Designing a nanobody against a bacterial colicin

The target is a bacterial colicin, possibly a single domain of the full protein. Its binding site is a mostly helical surface with neighboring loops and a strand.

Target sequence: MKSIPHWLRIWIQSALIGEIYPSIRAIAVKFTDSKEFTLRYYLEKEPTDFDRESCSMVMTEILANTSSKEEIKKVKEECFFSDKLLRDIDVLDGLVFARREYEIEK

Starting nanobody sequence: EVQLVESGGGLVQPGRSLTLSCAASGSISDDYVVGWYRQAPGKQRELVAAIISERIKYADSVKGRFTISRDNAKNSIYLQMNSLRPEDTALYYCARDNYDEEDWFYWGQGTQVTVSS

In silico complex, binder last:
């Protein structure tokens, strides 16, 4: 599995400042050799329009670092409810955020 | 298919205010991320402020000084810029997301803001 490029990790981390809220359990990312970028939210509740709008705002800030489709060619925004333990979720190419979770099962 | 036209730029002294306007010819409804971006000479374009529905994001460097707003009846967005500083000097662009087309954004032509004594 190829790691997320350093420049993209910086863009993602910068875009997430001030954008994390309590119902986000984890944020996973994927970046393929064909330059397709996926931003996935794992939420503790069924996604609402608020969650999708929040994801779109972060994606927009990431994409604002580029003036063309040379660095990123396609994007995918995903918002999922999950009640799995964090160790059991699909982390894609890795997590850029993980909420601290205690012994509460749900 | 969406055209965006910025206005309101100009030369101002530090500490003064300007209001930028962006009129759209196509939809900028609550479903789209719309906003203001700026590019200073020799620098990359950066987000200044963006809005989707009721959510607003500001760049840290402008927080507390700039205010974005949307007027759906006029199909327009605005940027109120207060306490302007020389480092705010840039070409300011209005943009709407366009994830499914050739570019990531529909862009306006830009309006120049110059903050200088």
């Amino acid at each position: 599995m190829k790691s997320i490029p350093h420049w993209l990790r910086i863009w993602i981390q910068s875009a997430l400042i001030g954008e994390i809220y309590p119902s986000i359990r984890a944020i996973a990312v994927k970046f393929t050799d064909s330059k397709e970028f996926t931003l996935r939210y794992y939420l503790e509740k069924e996604p609402t329009d608020f969650d999708r709008e929040s994801c779109s705002m972060v994606m927009t800030e990431i994409l604002a670092n580029t003036s063309s489709k040379e660095e990123i060619k396609k994007v995918k925004e995903e918002c999922f409810f999950s009640d799995k333990l964090l160790r059991d979720i699909d982390v894609l190419d890795g997590l850029v955020f993980a909420r601290r979770e205690y012994e509460i099962e749900k | 298919e969406v055209q965006l036209v910025e206005s309101g730029g100009g030369l101002v002294q530090p500490g003064r205010s300007l209001t930028l306007s962006c009129a759209a010819s196509g939809s900028i409804s609550d479903d789209y991320v719309v906003g203001w971006y700026r590019q200073a000479p020799g620098k990359q374009r950066e987000l200044v402020a963006a809005i989707i529905s009721e959510r607003i994001k500001y760049a840290d460097s402008v927080k507390g000084r700039f205010t974005i707003s949307r007027d759906n009846a006029k199909n327009s967005i605005y940027l109120q810029m207060n306490s302007l500083r020389p480092e705010d000097t840039a070409l300011y662009y209005c943009a709407r997301d366009n994830y499914d087309e050739e570019d990531w954004f529909y862009w306006g032509q830009g309006t120049q803001v110059t903050v200088s004594s």

Residues are numbered sequentially along each chain, not by an antibody scheme. The target's helical face runs from F50, E53 and S54 through M57 and T60 to L63 and A64, while the strand supplies K74, V75 and E77. The nanobody has three binding loops. At the start, CDR2 covers the F50 end of the site, CDR1 meets the middle, and CDR3 spans helix and strand.

Every structure and binding outcome here is computationally predicted, not measured. Each mutant is compared with the baseline, the best design so far, and all mutations are in the binder.

1. Q: What happens with I52Y/I56W, which puts two aromatic side chains in CDR2? A: The pair is predicted to weaken binding and is dropped. Binder I52 lies against target E53 and M57, whereas binder I56 has no lasting contact. The mutant cannot be placed reliably, so its contacts are unknown. Crowding is plausible, but neither mutation can be blamed alone.

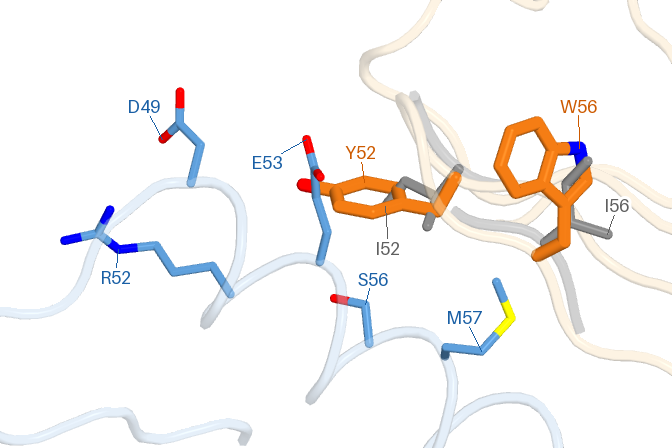
I52Y/I56W laid onto the baseline pose, with old side chains in gray, new ones in orange, and target residues including E53, S56 and M57 in blue. The close-ups each come from a single predicted structure, whose polar contacts are dashed; the discussion ignores those that don't recur across predictions.

2. Q: How does D31R, a charge reversal in CDR1, fare? A: It is predicted to boost binding and joins the baseline. Neither aspartate nor arginine touches the target consistently, and binder framework residue L47 loses its contact with target E61. A longer-range attraction to the site's acidic residues is possible, but the contacts do not explain the gain.

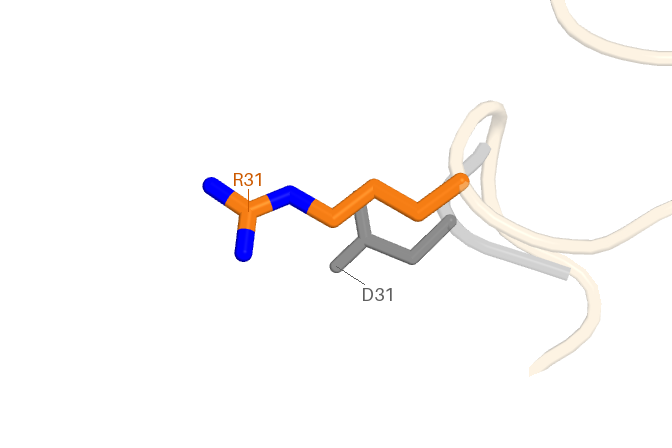
D31R, with no target residue near enough to be drawn.

3. Q: What does W104L do by replacing a large CDR3 ring with leucine? A: This mutation is predicted to stabilize the complex and is carried forward. Tryptophan reaches target L63, K69 and the stretch from I72 to V75, while leucine keeps to L63, K74 and V75. Binder K57 and E101 also lose hydrogen bonds to the target. The smaller side chain may sit more comfortably between helix and strand despite covering less surface.

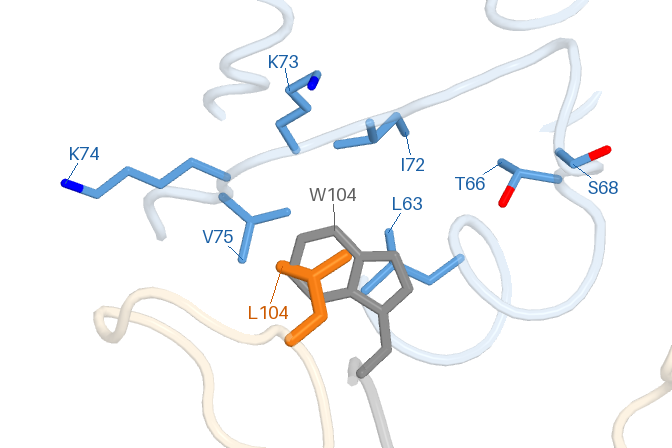
W104L among target L63, I72, K73, K74 and V75.

4. Q: What follows from I52R, which puts a positive charge in CDR2? A: It is predicted to destabilize the complex severely, so isoleucine stays. Binder I52 rests against target E53, which might seem a natural partner for arginine, yet the mutant has no dependable modelled position. A compact shape may matter more here than an opposite charge.

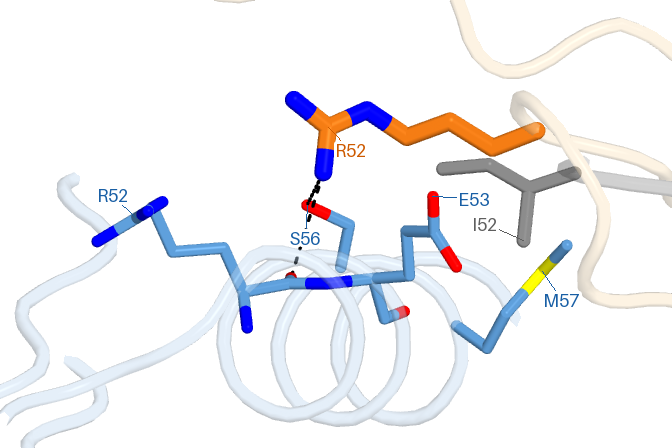
I52R beside target R52, E53, S56 and M57.

5. Q: How does K57M, which removes a CDR2 charge, compare? A: Predicted binding is about the same, and lysine is retained. The binder's new methionine still lies against target M57 and E61 but cannot form lysine's salt bridge to E61. Binder I52 picks up contact with target M57. The salt bridge appears dispensable when the packing is preserved.

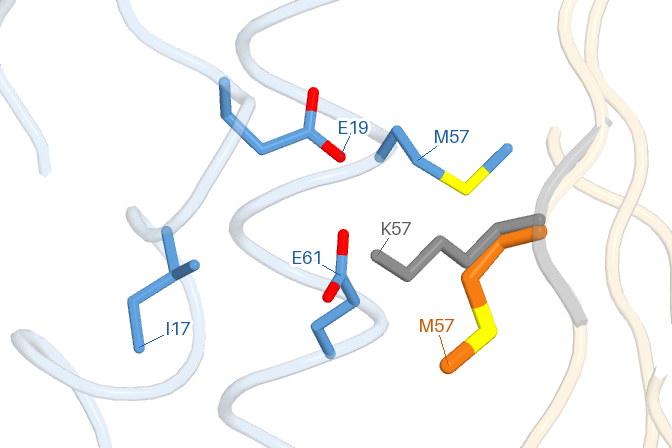
Binder mutation K57M near target I17, E19, M57 and E61.

6. Q: What is the effect of R55M/Y99F, which makes CDR2 and CDR3 less polar? A: Together the mutations are predicted to strengthen binding, and both enter the baseline. Binder M55 gives up arginine's hydrogen bond to target S54, still touches F50 and S54, and adds E53 and M57. Binder F99 replaces tyrosine's hydrogen bonding to target T60 with packing, keeps M59, L63 and V75, and adds E77. Elsewhere, binder Y37 meets target A64 and binder D103 forms a salt bridge with target K69. Broader nonpolar packing may be the reason, though this mutant cannot divide the credit.

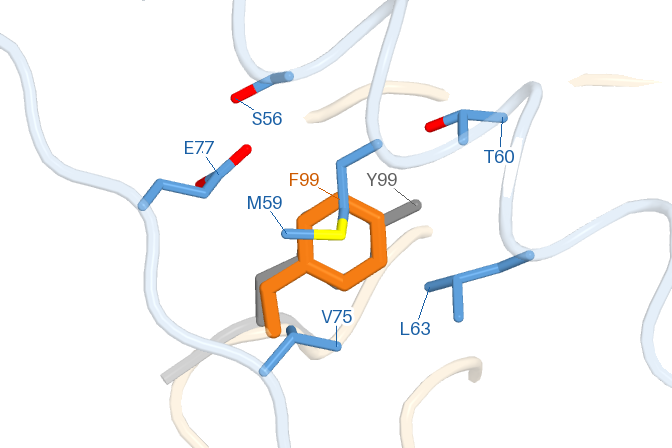
Y99F with target M59, T60, L63, V75 and E77.

7. Q: What happens in CDR3 with F99Y/E102D, which restores a hydroxyl and shortens an acidic side chain? A: The pair is predicted to leave binding essentially unchanged and is not adopted. Tyrosine again hydrogen-bonds to target T60. Binder E102 only grazes target K73, whereas D102 forms a salt bridge with target K74. The new contacts of binder Y37 and D103 disappear, so gains and losses may cancel.

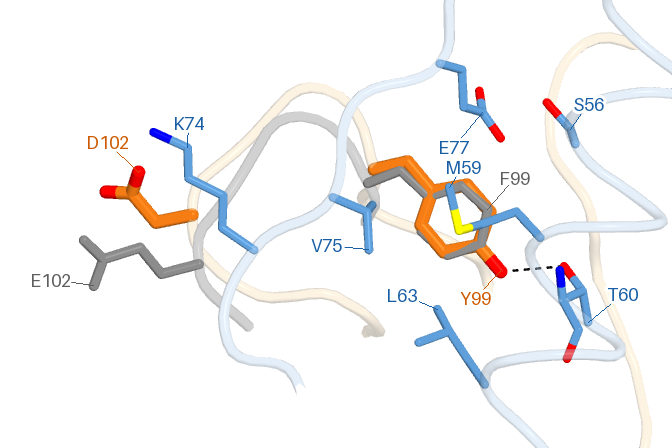
F99Y/E102D near target T60, L63, K74, V75 and E77.

8. Q: What does I51L, a shift of side-chain branching in CDR2, do? A: The complex is predicted to be about as stable, and the baseline stands. Both isoleucine and leucine merely brush target M57, so this conservative swap alters little at the interface.

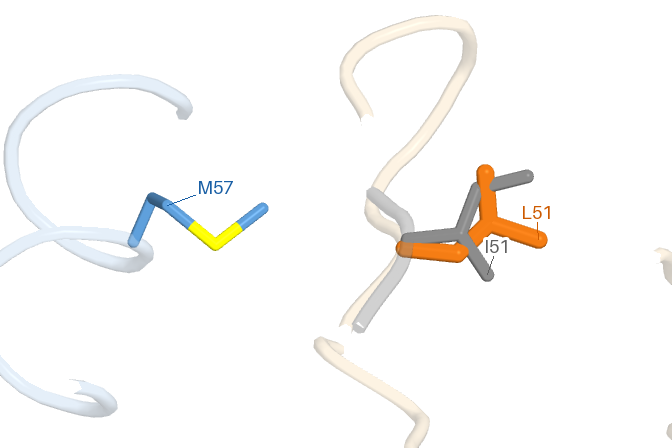
I51L beside target M57.

9. Q: How does D100S, which takes a negative charge out of CDR3, fare? A: No appreciable change in binding is predicted, so aspartate remains. Neither side chain holds a contact with the target, which suggests that this position contributes little directly despite adjoining binder F99.

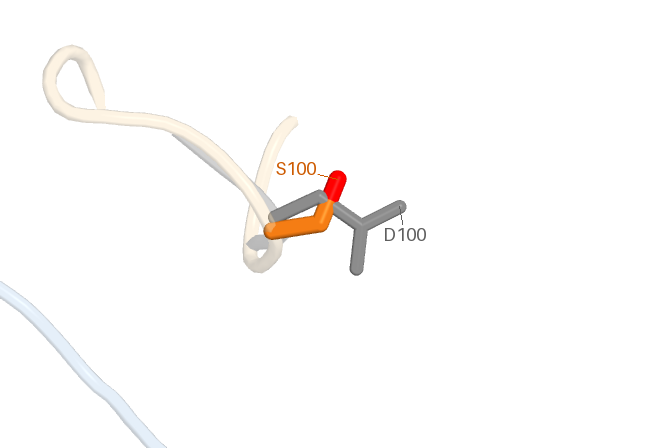
D100S, with no target residue within drawing distance.

10. Q: What comes of I51Y/S53N, which enlarges two CDR2 side chains? A: This mutant is predicted to diminish binding sharply and is discarded. In the baseline, binder I51 skims target M57 and binder S53 sits against target E53. No trustworthy arrangement emerges for the mutant. Added bulk could distort the loop or crowd the helix, but either mutation, or both, could be responsible.

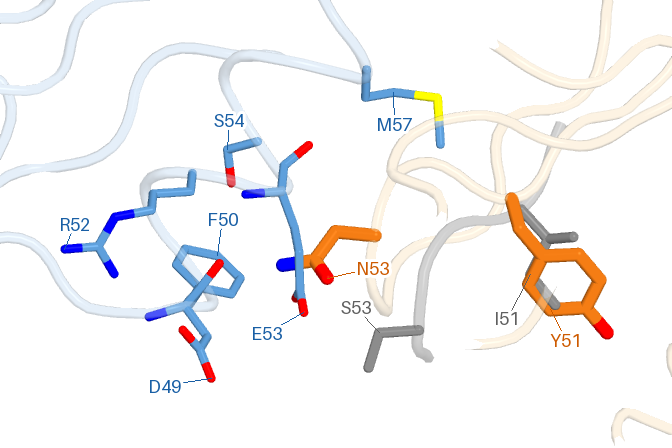
I51Y/S53N laid onto the baseline pose near target F50, E53, S54 and M57.

11. Q: What happens when F99R exchanges a CDR3 ring for a long, charged side chain? A: Predicted binding holds roughly level, and phenylalanine is kept. Arginine loses the ring's contact with target L63 but still lies along M59 and V75. It also hydrogen-bonds to target T60 and the S56 backbone, and forms a salt bridge with E77. These polar interactions may compensate for the missing ring.

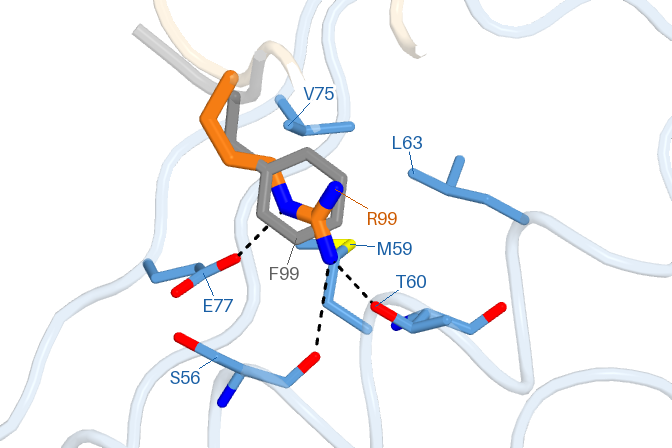
F99R among target S56, M59, T60, V75 and E77.

12. Q: How does I56M, a more flexible side chain in CDR2, compare? A: It is predicted to have little effect on the complex and is not carried forward. Either residue makes only glancing contact with target M57, consistent with a peripheral role. Binder Y37 loses touch with target A64 at no evident cost.

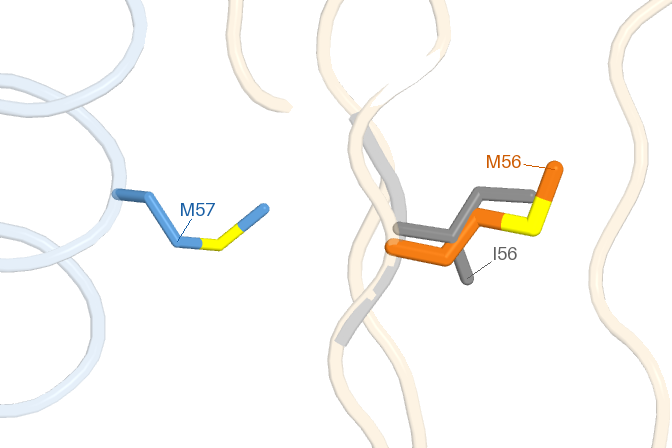
I56M beside target M57.

13. Q: What does the CDR3 mutation E102D do on its own? A: It is predicted neither to strengthen nor to weaken binding noticeably, so glutamate stays. A faint contact with target K73 again gives way to a salt bridge with K74, while binder D103 loses its bridge to target K69. One charge pair may simply replace another. Read alongside mutant 7, this suggests that tyrosine and phenylalanine serve about equally at binder position 99.

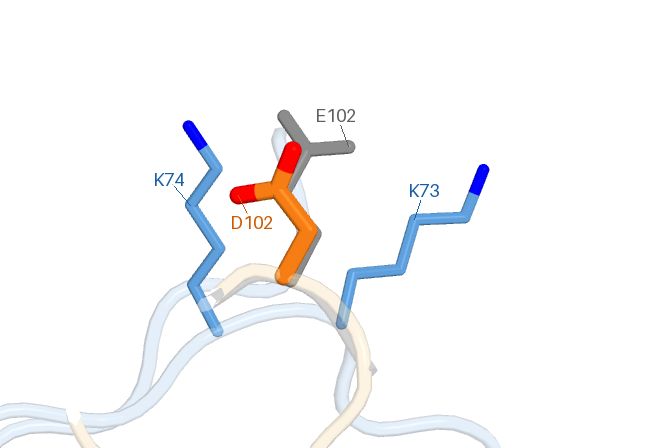
E102D near target K73 and K74.

14. Q: What is the effect of F105W, a larger ring in CDR3? A: The predicted stability of the complex hardly moves, and the baseline is unchanged. Phenylalanine touches target T60 and L63, whereas tryptophan keeps only T60. Binder Y37, F99 and D103 also shed contacts. The extra bulk finds no new partner, and the contacts do not explain why the losses are tolerated.

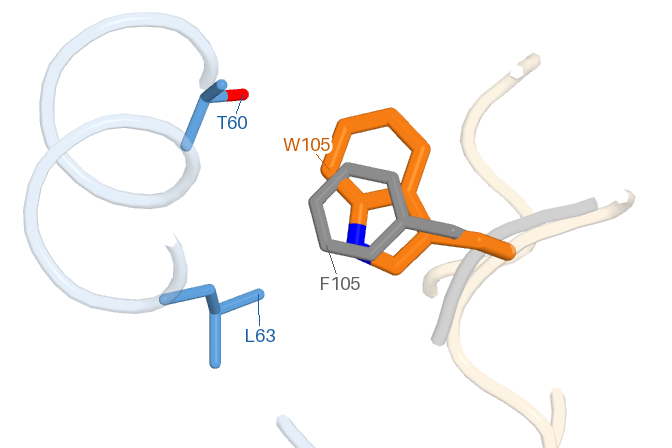
F105W beside target T60 and L63.

15. Q: And what of F105Y, which adds a hydroxyl to the same ring? A: Binding is expected to stay much the same, so phenylalanine remains. Tyrosine holds target L63 but leaves T60. Binder Q44 and I52 gain contacts with target S67 and M57, respectively, while binder Y37 and F99 lose theirs with target A64 and T60. Position 105 seems to accept several aromatic shapes.

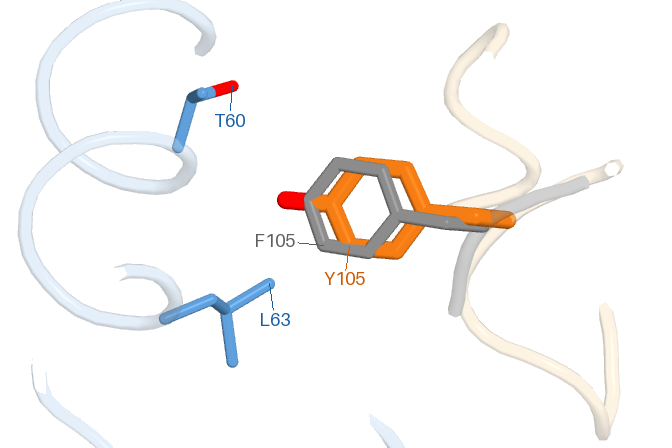
F105Y beside target T60 and L63.

16. Q: How does I56T/F99W, with a small polar residue in CDR2 and a larger ring in CDR3, fare? A: The combination is predicted to leave binding about level and is not kept. Threonine, like isoleucine, scarcely reaches target M57. Tryptophan covers the same target residues as phenylalanine and adds S56. There appears to be room for the ring, although opposing effects of the two mutations cannot be excluded.

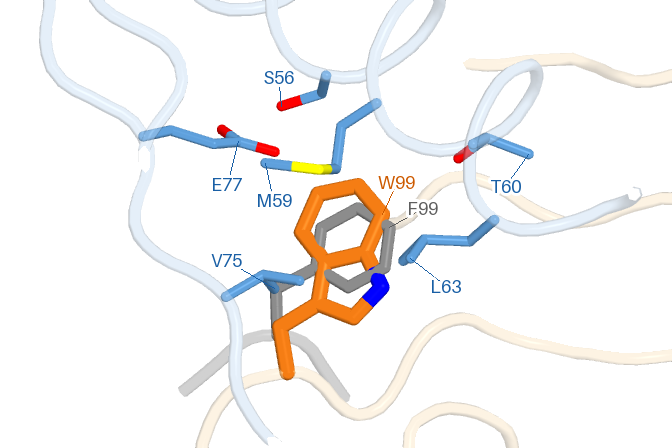
F99W with target S56, M59, T60, L63, V75 and E77.

17. Q: What follows from V33P, which introduces proline into CDR1? A: Proline is predicted to destabilize the complex, so valine is retained. Valine rests on target S56 and T60, which proline hardly reaches. Binder S53, F99 and L104 also lose contacts, though binder D97 gains a hydrogen bond to target T60. Proline's constrained backbone may disturb how the loops sit on the helix.

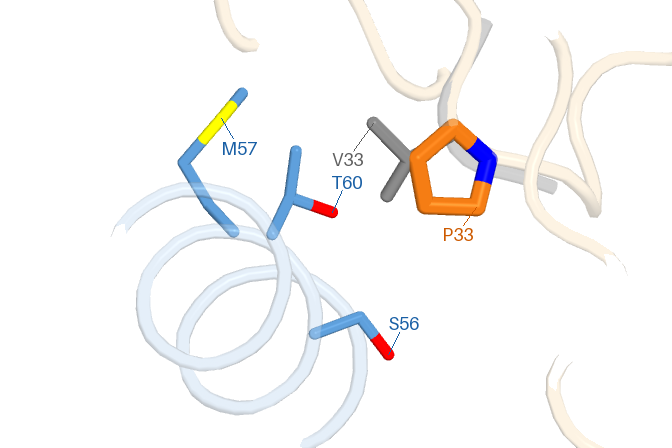
V33P near target S56, M57 and T60.

18. Q: What does I52L do in CDR2 by keeping the size but moving the branch? A: It is predicted to weaken binding and is dropped. Leucine keeps the contact with target E53 and adds M57, but neighboring binder S53 comes away from target E53. Together with mutants 1 and 4, this suggests that the position favors isoleucine's particular shape, compact and branched close to the backbone.

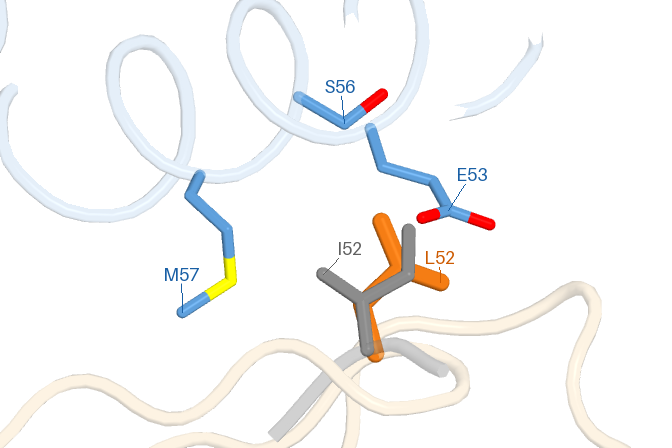
I52L beside target E53, S56 and M57.

19. Q: How does Y32H, a smaller ring in CDR1, compare? A: Histidine is predicted to boost binding and joins the baseline. Neither residue engages the target steadily. Elsewhere, the backbone of binder E102 gains a hydrogen bond to that of target V75, and binder F99 trades target T60 for S56. Binder M55 leaves target M57, and binder D103 loses its salt bridge to target K69. The benefit is probably indirect, perhaps through CDR3 settling against the strand.

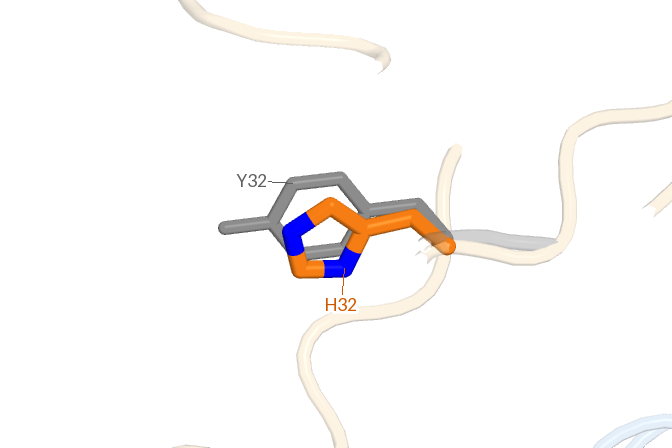
Y32H, with no target residue close enough to appear.

The best design overall is mutant 19, which carries D31R/Y32H/R55M/Y99F/W104L. Together these mutations are predicted to strengthen binding greatly over the start, and the interface is modelled with confidence.

Final nanobody sequence: EVQLVESGGGLVQPGRSLTLSCAASGSISDRHVVGWYRQAPGKQRELVAAIISEMIKYADSVKGRFTISRDNAKNSIYLQMNSLRPEDTALYYCARDNFDEEDLFYWGQGTQVTVSS

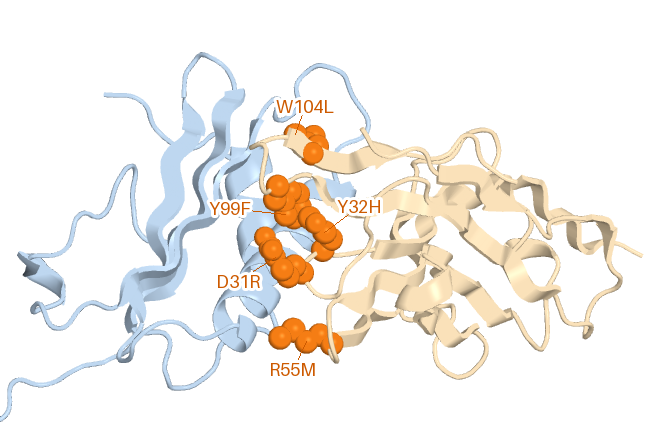
The whole final complex, with the target in pale blue, the binder in pale orange, and the side chains of D31R/Y32H/R55M/Y99F/W104L as orange spheres.

For this target, the predictions favor a binder that lays well-fitted, mostly nonpolar side chains along the helix. Compact, branched residues suit binder positions 33 and 52, with valine against target S56 and T60 and isoleucine against target E53 and M57. Binder M55, favored in combination with F99, covers target F50, E53 and S54. Binder position 57 accepts a long side chain, lysine or methionine, across target M57 and E61.

Between helix and strand, the predictions favor leucine over tryptophan at binder position 104 and accept phenylalanine, tyrosine or tryptophan at 105. Every residue tried at binder position 99 reaches target M59 and V75, whether it is an aromatic ring or an arginine with polar partners. Away from direct contact, binder R31 and H32 are favored for reasons that remain uncertain.

The changes to avoid, by these predictions, are proline at binder position 33, leucine or arginine at 52, and the bulky CDR2 pairs I52Y/I56W and I51Y/S53N. A new salt bridge or an extra contact does not by itself promise stronger predicted binding, so judge each one alongside what is lost around it.